The target is a bacterial protein with an Activator of Hsp90 ATPase homologue 1/2-like C-terminal domain, and the binder is a minibinder of 63 residues.

Target sequence: MKVELRPDFEVTDESCRAATGKTFAEWFDWIDSGEGGAGRRNVVNAIYDATGRGADVWWPTTIWVEYEAAKGIVKKDGLAEGYNICCTKTISAPVEIVYFALAGTAKEGNEYSDPEGNSGTWLRLRPGKDVRLQWRTAGIENETLMDCALADKGKGKTGVVLNHQRIQTRAEADGLRRAWGQFLDELKSGLED

Starting design: GIITIKELAKLVKEKLGLDFSTEAIYEFLKRYFNFLDSDDDDDDVEDVLVSIELAKNMIEFFD

The two are predicted to dock like this:
């Protein structure tokens, strides 16, 4: 699985102004003025309203997250331990078939690796239910945690819910979200013929 | 675990006292939290699955 270590968007004052009409510094002054109210919920909604609700869905949240960072509040997308991503896919195949495509005959404690140099350890394996993989993205020192849960949706369909947490950078988080999204697209294609 | 959007809406109401529709929760997850829902055009929004971790993150976001 190829993980490109780049964020989805360039996060600069220039890109912020282009998308929202203000730089980060201008937004921070606006937040400090109290005009958007107080707290994440009120301020994020106020930024969204102020940008005509036609701004990129990502920018109101990003402005507040950058504001928290500027104030010394270490909170990455709402979790102190790091970034969290979630990818989902519905696959027209039974849960047992989808599980086998994910984990094969692997056992807890077995090592995982792929051709691109990503590596990990299978921490929990429950056939037809879920898997947990301790993960290391190629070229990255920190370990992260992937959980993939399977839901029997009936009618020969499986809901796949892939969650990846403890990711320390936005570049890795966005890269993993894109890579897992593509992985699930390919898994669906391969199992549905 | 896994939780449906319907279950998350109930949890948000119970924990935060906020009466959000399932559509509002879905749009919030997509717009504000790194949620990538694959296209399954046949699913109702209330039946969409999310991780329990993302659900907790949404609750913390409004706390």
């Amino acid at each position: 699985m190829k993980v490109e270590l780049r964020p989805d968007f360039e996060v600069t004052d220039e890109s912020c102004r282009a998308a929202t009409g203000k730089t980060f510094a201008e937004w921070f002054d606006w937040i400090d003025s109290g005009e958007g109210g107080a707290g994440r919920r009120n301020v994020v909604n106020a930024i969204y309203d102020a940008t005509g609700r036609g701004a990129d869905v990502w920018w109101p949240t990003t402005i507040w997250v950058e504001y928290e960072a500027a104030k010394g509040i270490v909170k990455k997308d709402g979790l102190a331990e790091g970034y969290n991503i979630c990818c989902t896919k519905t696959i027209s195949a039974p849960v047992e078939i989808v599980y086998f495509a994910l984990a094969g005959t692997a056992k807890e404690g077995n090592e995982y690796s792929d051709p691109e140099g990503n590596s990990g350890t299978w921490l929990r394996l429950r056939p037809g239910k879920d898997v947990r993989l301790q993960w290391r993205t190629a070229g990255i020192e920190n370990e992260t945690l992937m959980d993939c849960a399977l839901a029997d949706k009936g009618k020969g369909k499986t809901g796949v819910v892939l969650n990846h947490q403890r990711i320390q950078t936005r570049a890795e988080a966005d890269g993993l979200r894109r890579a897992w999204g593509q992985f699930l697209d390919e898994l669906k294609s391969g199992l549905e013929d | 675990g896994i939780i449906t959007i319907k279950e998350l809406a109930k949890l948000v109401k119970e924990k935060l006292g906020l009466d959000f529709s399932t559509e509002a929760i879905y749009e919030f997850l997509k717009r504000y939290f790194n949620f990538l829902d694959s296209d399954d055009d046949d699913d109702d929004v209330e039946d969409v699955l999310v991780s329990i971790e993302l659900a907790k993150n949404m609750i913390e976001f409004f706390d």

Every structure and binding outcome here comes from computation, and none has been tested by experiment.

The starting design lays its second strand alongside a target strand, with binder N34, L36 and S38 making backbone hydrogen bonds to target C86 and T88. Binder F35 and L54 cover target C86, while binder I2, L49 and S51 meet the target's sheet around V161 and N163. Binder L18, Y32 and F61 reach the target's helices at R41, T61 and R40, respectively. Each mutant is built on the best design so far, the incumbent, and compared with it.

With F33Y, F35P, L36F and D43E introduced, the predicted affinity of the binder for the target falls. The mutant cannot be placed reliably, so its contacts are unknown. Binder F35 and L36 belong to the strand that pairs with target C86 and T88, and proline, lacking a backbone NH, tends to distort strands. That makes F35P a plausible culprit, though any of the four could contribute.

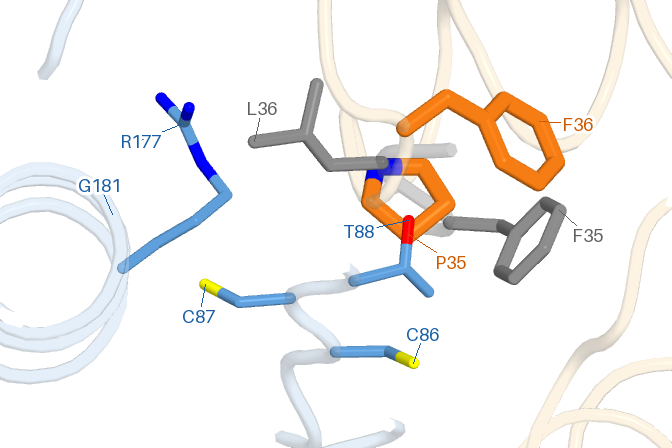
Binder mutations L36F and F35P near target C86, T88 and R177, with old side chains gray, new ones orange and target residues blue. In every panel, a dashed line is a polar contact in that particular model; only those that persist from model to model count as bonds in the text.

The predicted binding verdict for D40Q in the binder: worsened. In its loop, binder D40 rests against target T90 and hydrogen-bonds to it, whereas glutamine finds no lasting partner. The short, charged aspartate seems better suited to reaching that hydroxyl.

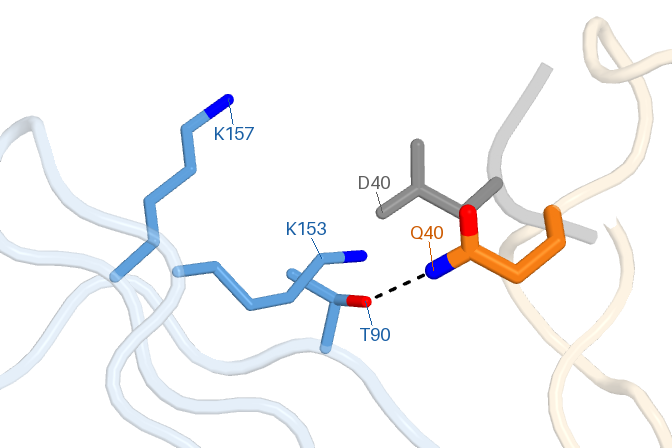
Binder mutation D40Q beside target T90, K153 and K157.

In comparison to the incumbent, the binder carrying Y32R, L36E, S38T and L54F shows a gain in predicted affinity. In the binder's second helix, Y32 lay against target T61; arginine extends along W58, hydrogen-bonds to T62 and forms a salt bridge with D77, although it also nears the like-charged R170. Binder E36 preserves the strand pairing and adds a salt bridge to target R177, which leucine could only lean on.

Binder T38 trades serine's bonds with target T88 for hydrogen bonds to K89 and D185. In the third helix, binder F54 spreads over target N84, I85 and C86, where leucine reached only C86. Better charge matching and fuller coverage of the strand are both plausible causes, but the credit cannot be divided. All four mutations are carried forward.

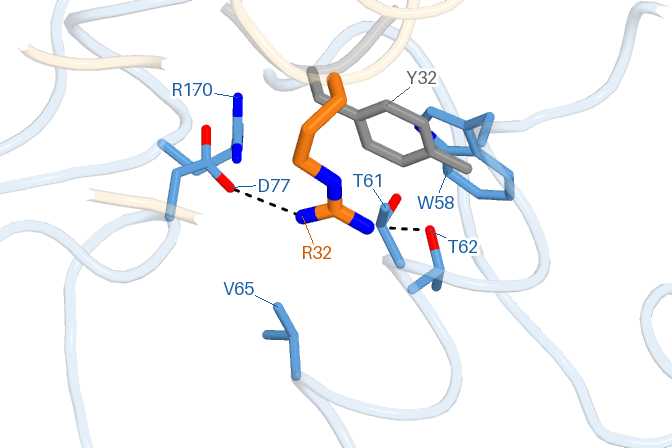
Binder mutation Y32R among target W58, T62, D77 and R170, with the old binder laid onto the new pose.

With I2R, R32K, F35E and F61H introduced, predicted affinity falls steeply. No dependable bound arrangement emerges. Three of these mutations put charged or polar groups in place of hydrophobic ones: binder I2 against target A149 and V161, F35 against C86 and T88, and F61 against T61 and V65. Together they probably remove too much nonpolar contact.

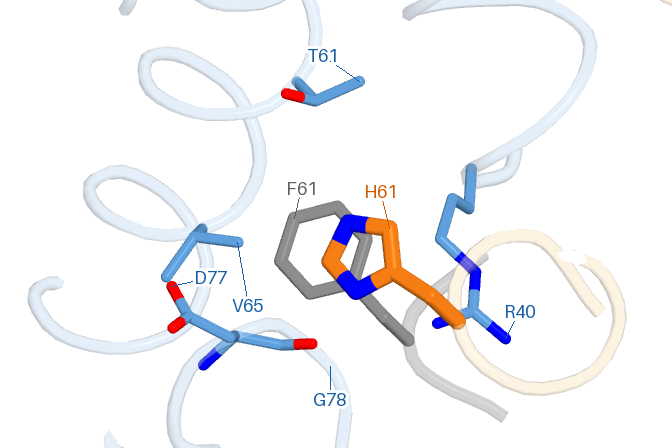
Binder mutation F61H near target R40, T61, V65 and D77.

The modelled binding verdict for F20W: steady. Binder F20, in a loop, touches target Y48 and V57. The larger tryptophan keeps these, reaches V44 and hydrogen-bonds to N45. The added contacts bring no clear benefit, and the incumbent stays.

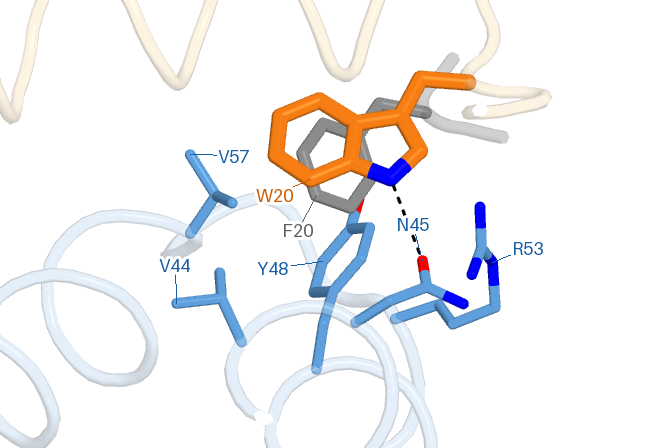
Binder mutation F20W beside target V44, N45, Y48 and V57.

Against the incumbent, the binder carrying E27Y, F35W, E36M and S51E shows a large loss of predicted affinity. Binder M36 retains the backbone pairing but cannot form the salt bridge with target R177, and binder L49 loses its backbone hydrogen bond to target T88. Elsewhere, binder Y27 settles on target A55, W35 covers the same residues as phenylalanine, and E51 brings a charge against the target's nonpolar V161. The missing salt bridge, extra bulk at 35 and poorly placed charge could each matter.

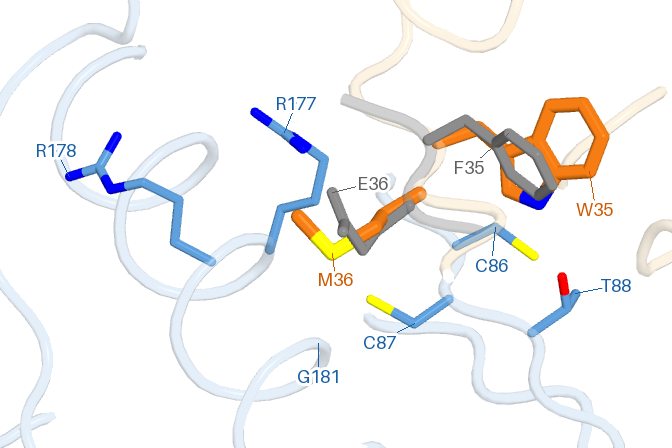
Binder mutations E36M and F35W near target C86, T88, R177 and G181.

With F28V, R32Q, N57K and D63G in place, the expected affinity falls. The smaller binder V28 keeps target V57 but no longer reaches T61. Binder Q32 hydrogen-bonds to target D77 without arginine's charge, and G63 gives up a salt bridge with target R41. Binder K57 exchanges a hydrogen bond to target N84 for a salt bridge with E81, apparently too little to offset the losses.

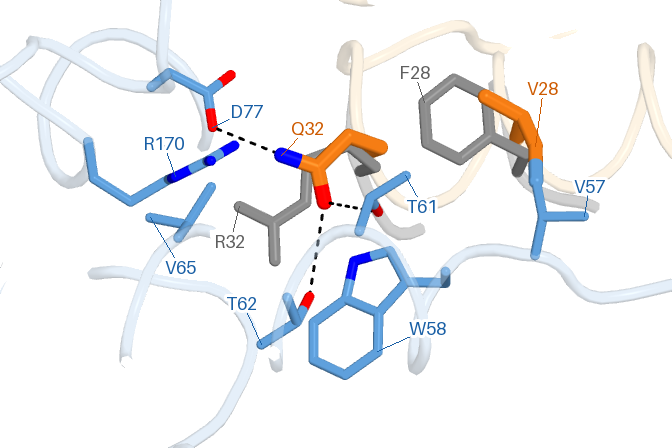
Binder mutations R32Q and F28V near target V57, T61, T62 and D77.

The predicted verdict on binding for F35A with F62P: worsened. Alanine at binder position 35 leaves target C86 and only grazes T88. Binder F62 lay on target V44 and T61, but proline, a poor fit for most helical positions, meets R41 instead. The whole binder shifts, as might be expected when two aromatic supports go at once.

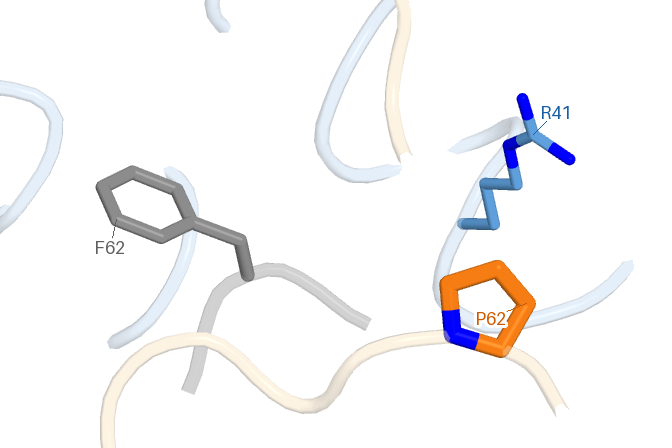
Binder mutation F62P beside target R41, with the old binder laid onto the new pose.

In comparison to the incumbent, the binder carrying F20W and V50I shows a gain in computed affinity. Binder W20 again spans target V44, Y48 and V57. In the binder's third strand, I50 adds a light touch on target T88 to valine's slight contacts with C86 and V161. Binder N34 also gains hydrogen bonds to target D77 and the backbone of N84. Since F20W alone made no clear difference, V50I appears to matter, either by itself or with the tryptophan; its extra carbon may help seat the binder. Both mutations are kept.

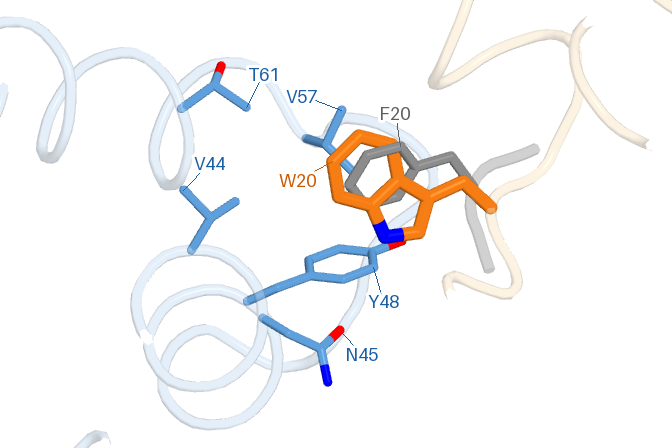
Binder mutation F20W near target V44, Y48 and V57.

With F28L introduced, the predicted affinity falls. Leucine touches target V57 and T61 just as phenylalanine does, so the direct contacts do not explain the result. Nearby, binder R32 loses its hydrogen bond to target T62, and binder N34 switches from target D77 and N84 to D174 and R177. The ring may help hold this region in position.

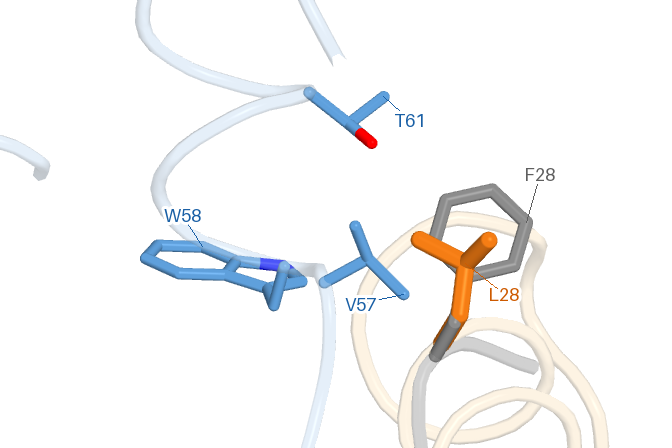
Binder mutation F28L beside target V57, W58 and T61.

The computed binding verdict for R32S with D41E: steady. Binder S32 gives up arginine's contacts with target W58, T62 and V65 and rests on T61, while binder position 41 has no stable partner as either acid. Despite its many contacts, arginine seems dispensable in this setting. The incumbent is unchanged.

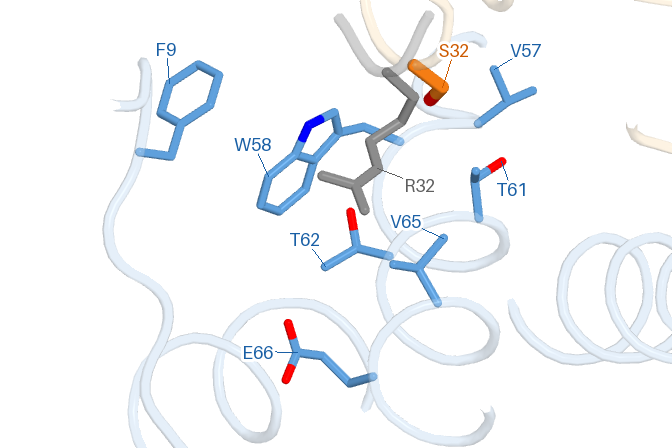
Binder mutation R32S near target W58, T61, T62 and V65.

Relative to the incumbent, the binder carrying F28Y and D37E shows a large loss of predicted affinity. Binder Y28 still meets target V57 and T61, and E37 loses the faint contact that aspartate had with target T88. Binder R32 lets go of target W58 and its bond to T62, and binder N34 loses its bond to target D77. This echoes F28L and suggests that position 28 is sensitive to shape, although D37E may share the blame.

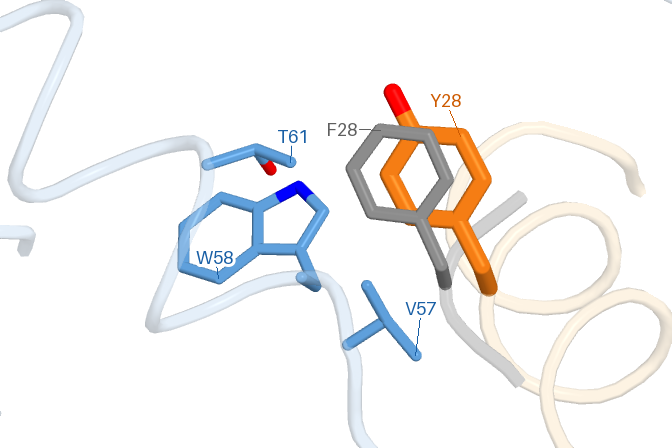
Binder mutation F28Y beside target V57, W58 and T61.

With F35E introduced, the modelled affinity falls sharply. Glutamate abandons target C86 and T88 and merely brushes R177, while the neighbouring binder N34 loses its bonds to target D77 and N84. A carboxylate is costly to bury, so this patch probably needs a nonpolar cover. The mutation may also account for much of the loss in the earlier mutant that contained it.

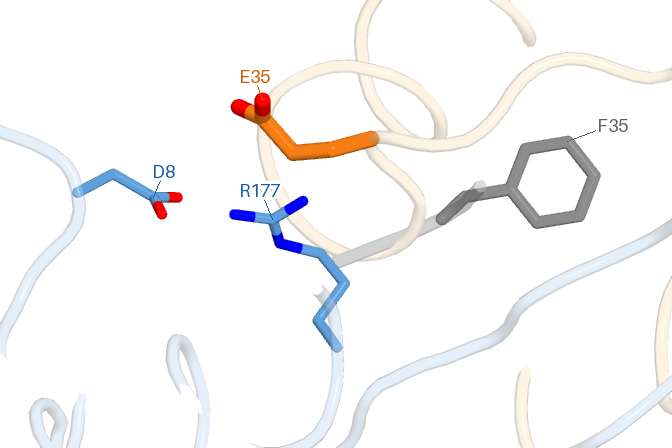
Binder mutation F35E with target D8 and R177, the old binder laid onto the new pose.

The predicted binding verdict for W20F with N34G: worsened. Binder F20 loses tryptophan's contacts with target V44, Y48 and V57 and only skims R53. Binder G34 keeps the backbone pairing with target C86, but has no side chain to bond with D77, R170 and N84 or to lie against I85. Since the two rings at 20 performed alike earlier, the missing asparagine is the likelier cause.

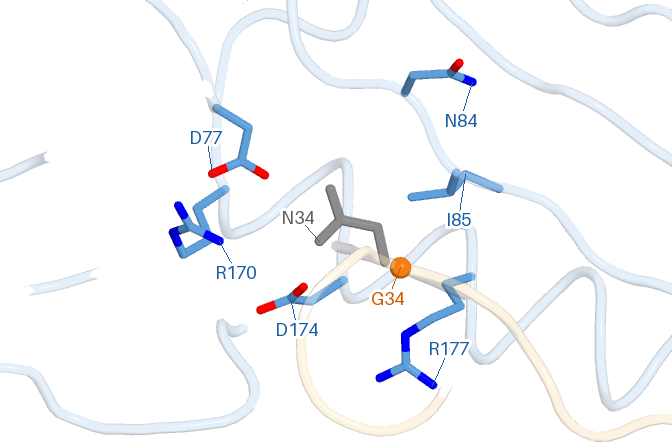
Binder mutation N34G near target D77, N84, I85 and R170.

Compared with the incumbent, the binder carrying I2E, L18F, N34G and S51T shows a large loss of expected affinity. Glycine again strips away the side-chain bonds of binder position 34. Binder E2 also leaves the nonpolar patch at target A149 and V161, and binder D43 loses its salt bridge with target K153. Binder F18 keeps leucine's partners, target R41 and N45, while binder T51 moves from target N163 to V161. Weakening two separate parts of the interface may explain the size of the drop.

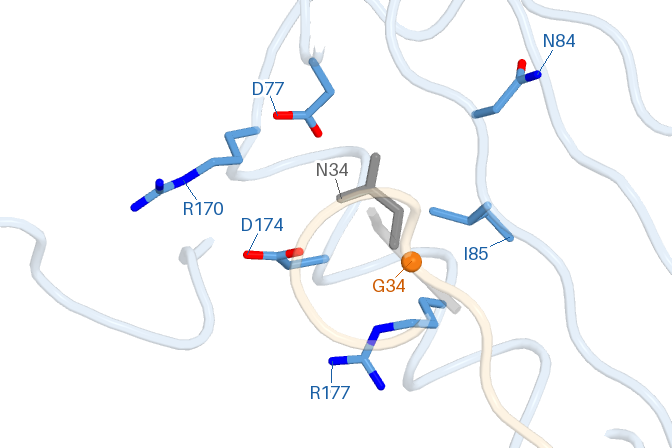
Binder mutation N34G with target D77, N84, R170 and R177.

With F35L introduced, the predicted affinity rises. Leucine stays on target C86 but releases T88, and binder R32 loses its hydrogen bond to target T62, so the contacts alone do not explain the gain. A medium-sized hydrophobic side chain may fit more comfortably than a ring while covering what alanine and glutamate leave bare. This mutant becomes the incumbent.

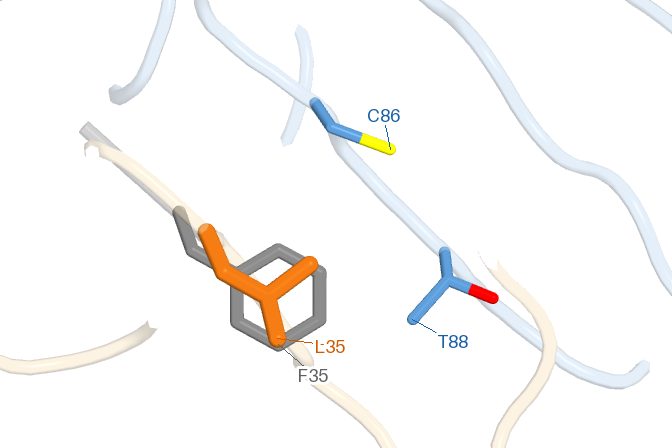
Binder mutation F35L beside target C86 and T88.

The best design overall carries F20W, Y32R, F35L, L36E, S38T, V50I and L54F. Its interface is modelled with confidence, and its predicted binding is far better than that of the starting design.

Final design: GIITIKELAKLVKEKLGLDWSTEAIYEFLKRRFNLEDTDDDDDDVEDVLISIEFAKNMIEFFD

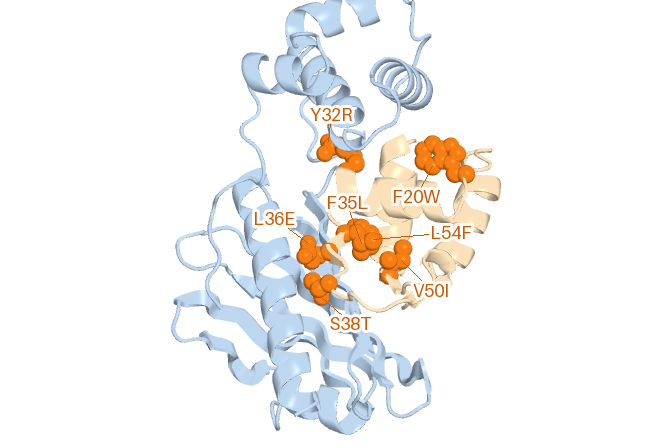
The whole final complex, with the target pale blue, the binder pale orange and side chains that differ from the start as orange spheres.

For this target, the predictions favor a binder strand paired with target C86 and T88, with nonpolar side chains covering C86: leucine at binder position 35 and phenylalanine at 54. Around that core they favor polar partners, with binder N34 bonding to target D77, N84 and R170, binder E36 paired with target R177, and binder T38 reaching target K89 and D185. Aspartate is preferred to glutamine at binder position 40. The support for N34, E36, T38 and F54 comes only from combined mutations.

On the flanks, the better designs keep binder I2 on target A149 and V161, and binder F28 and F61 on target T61. They also pair W20 with I50, although neither is a steady contact in the final model, and binder position 32 appears to accept serine as well as arginine. The clearest things to avoid are a negative charge at binder position 35 and leucine at 28. With less certainty, the predictions also argue against tyrosine or valine at 28, glycine at 34, a charge at 2, and proline in the pairing strand or the third helix.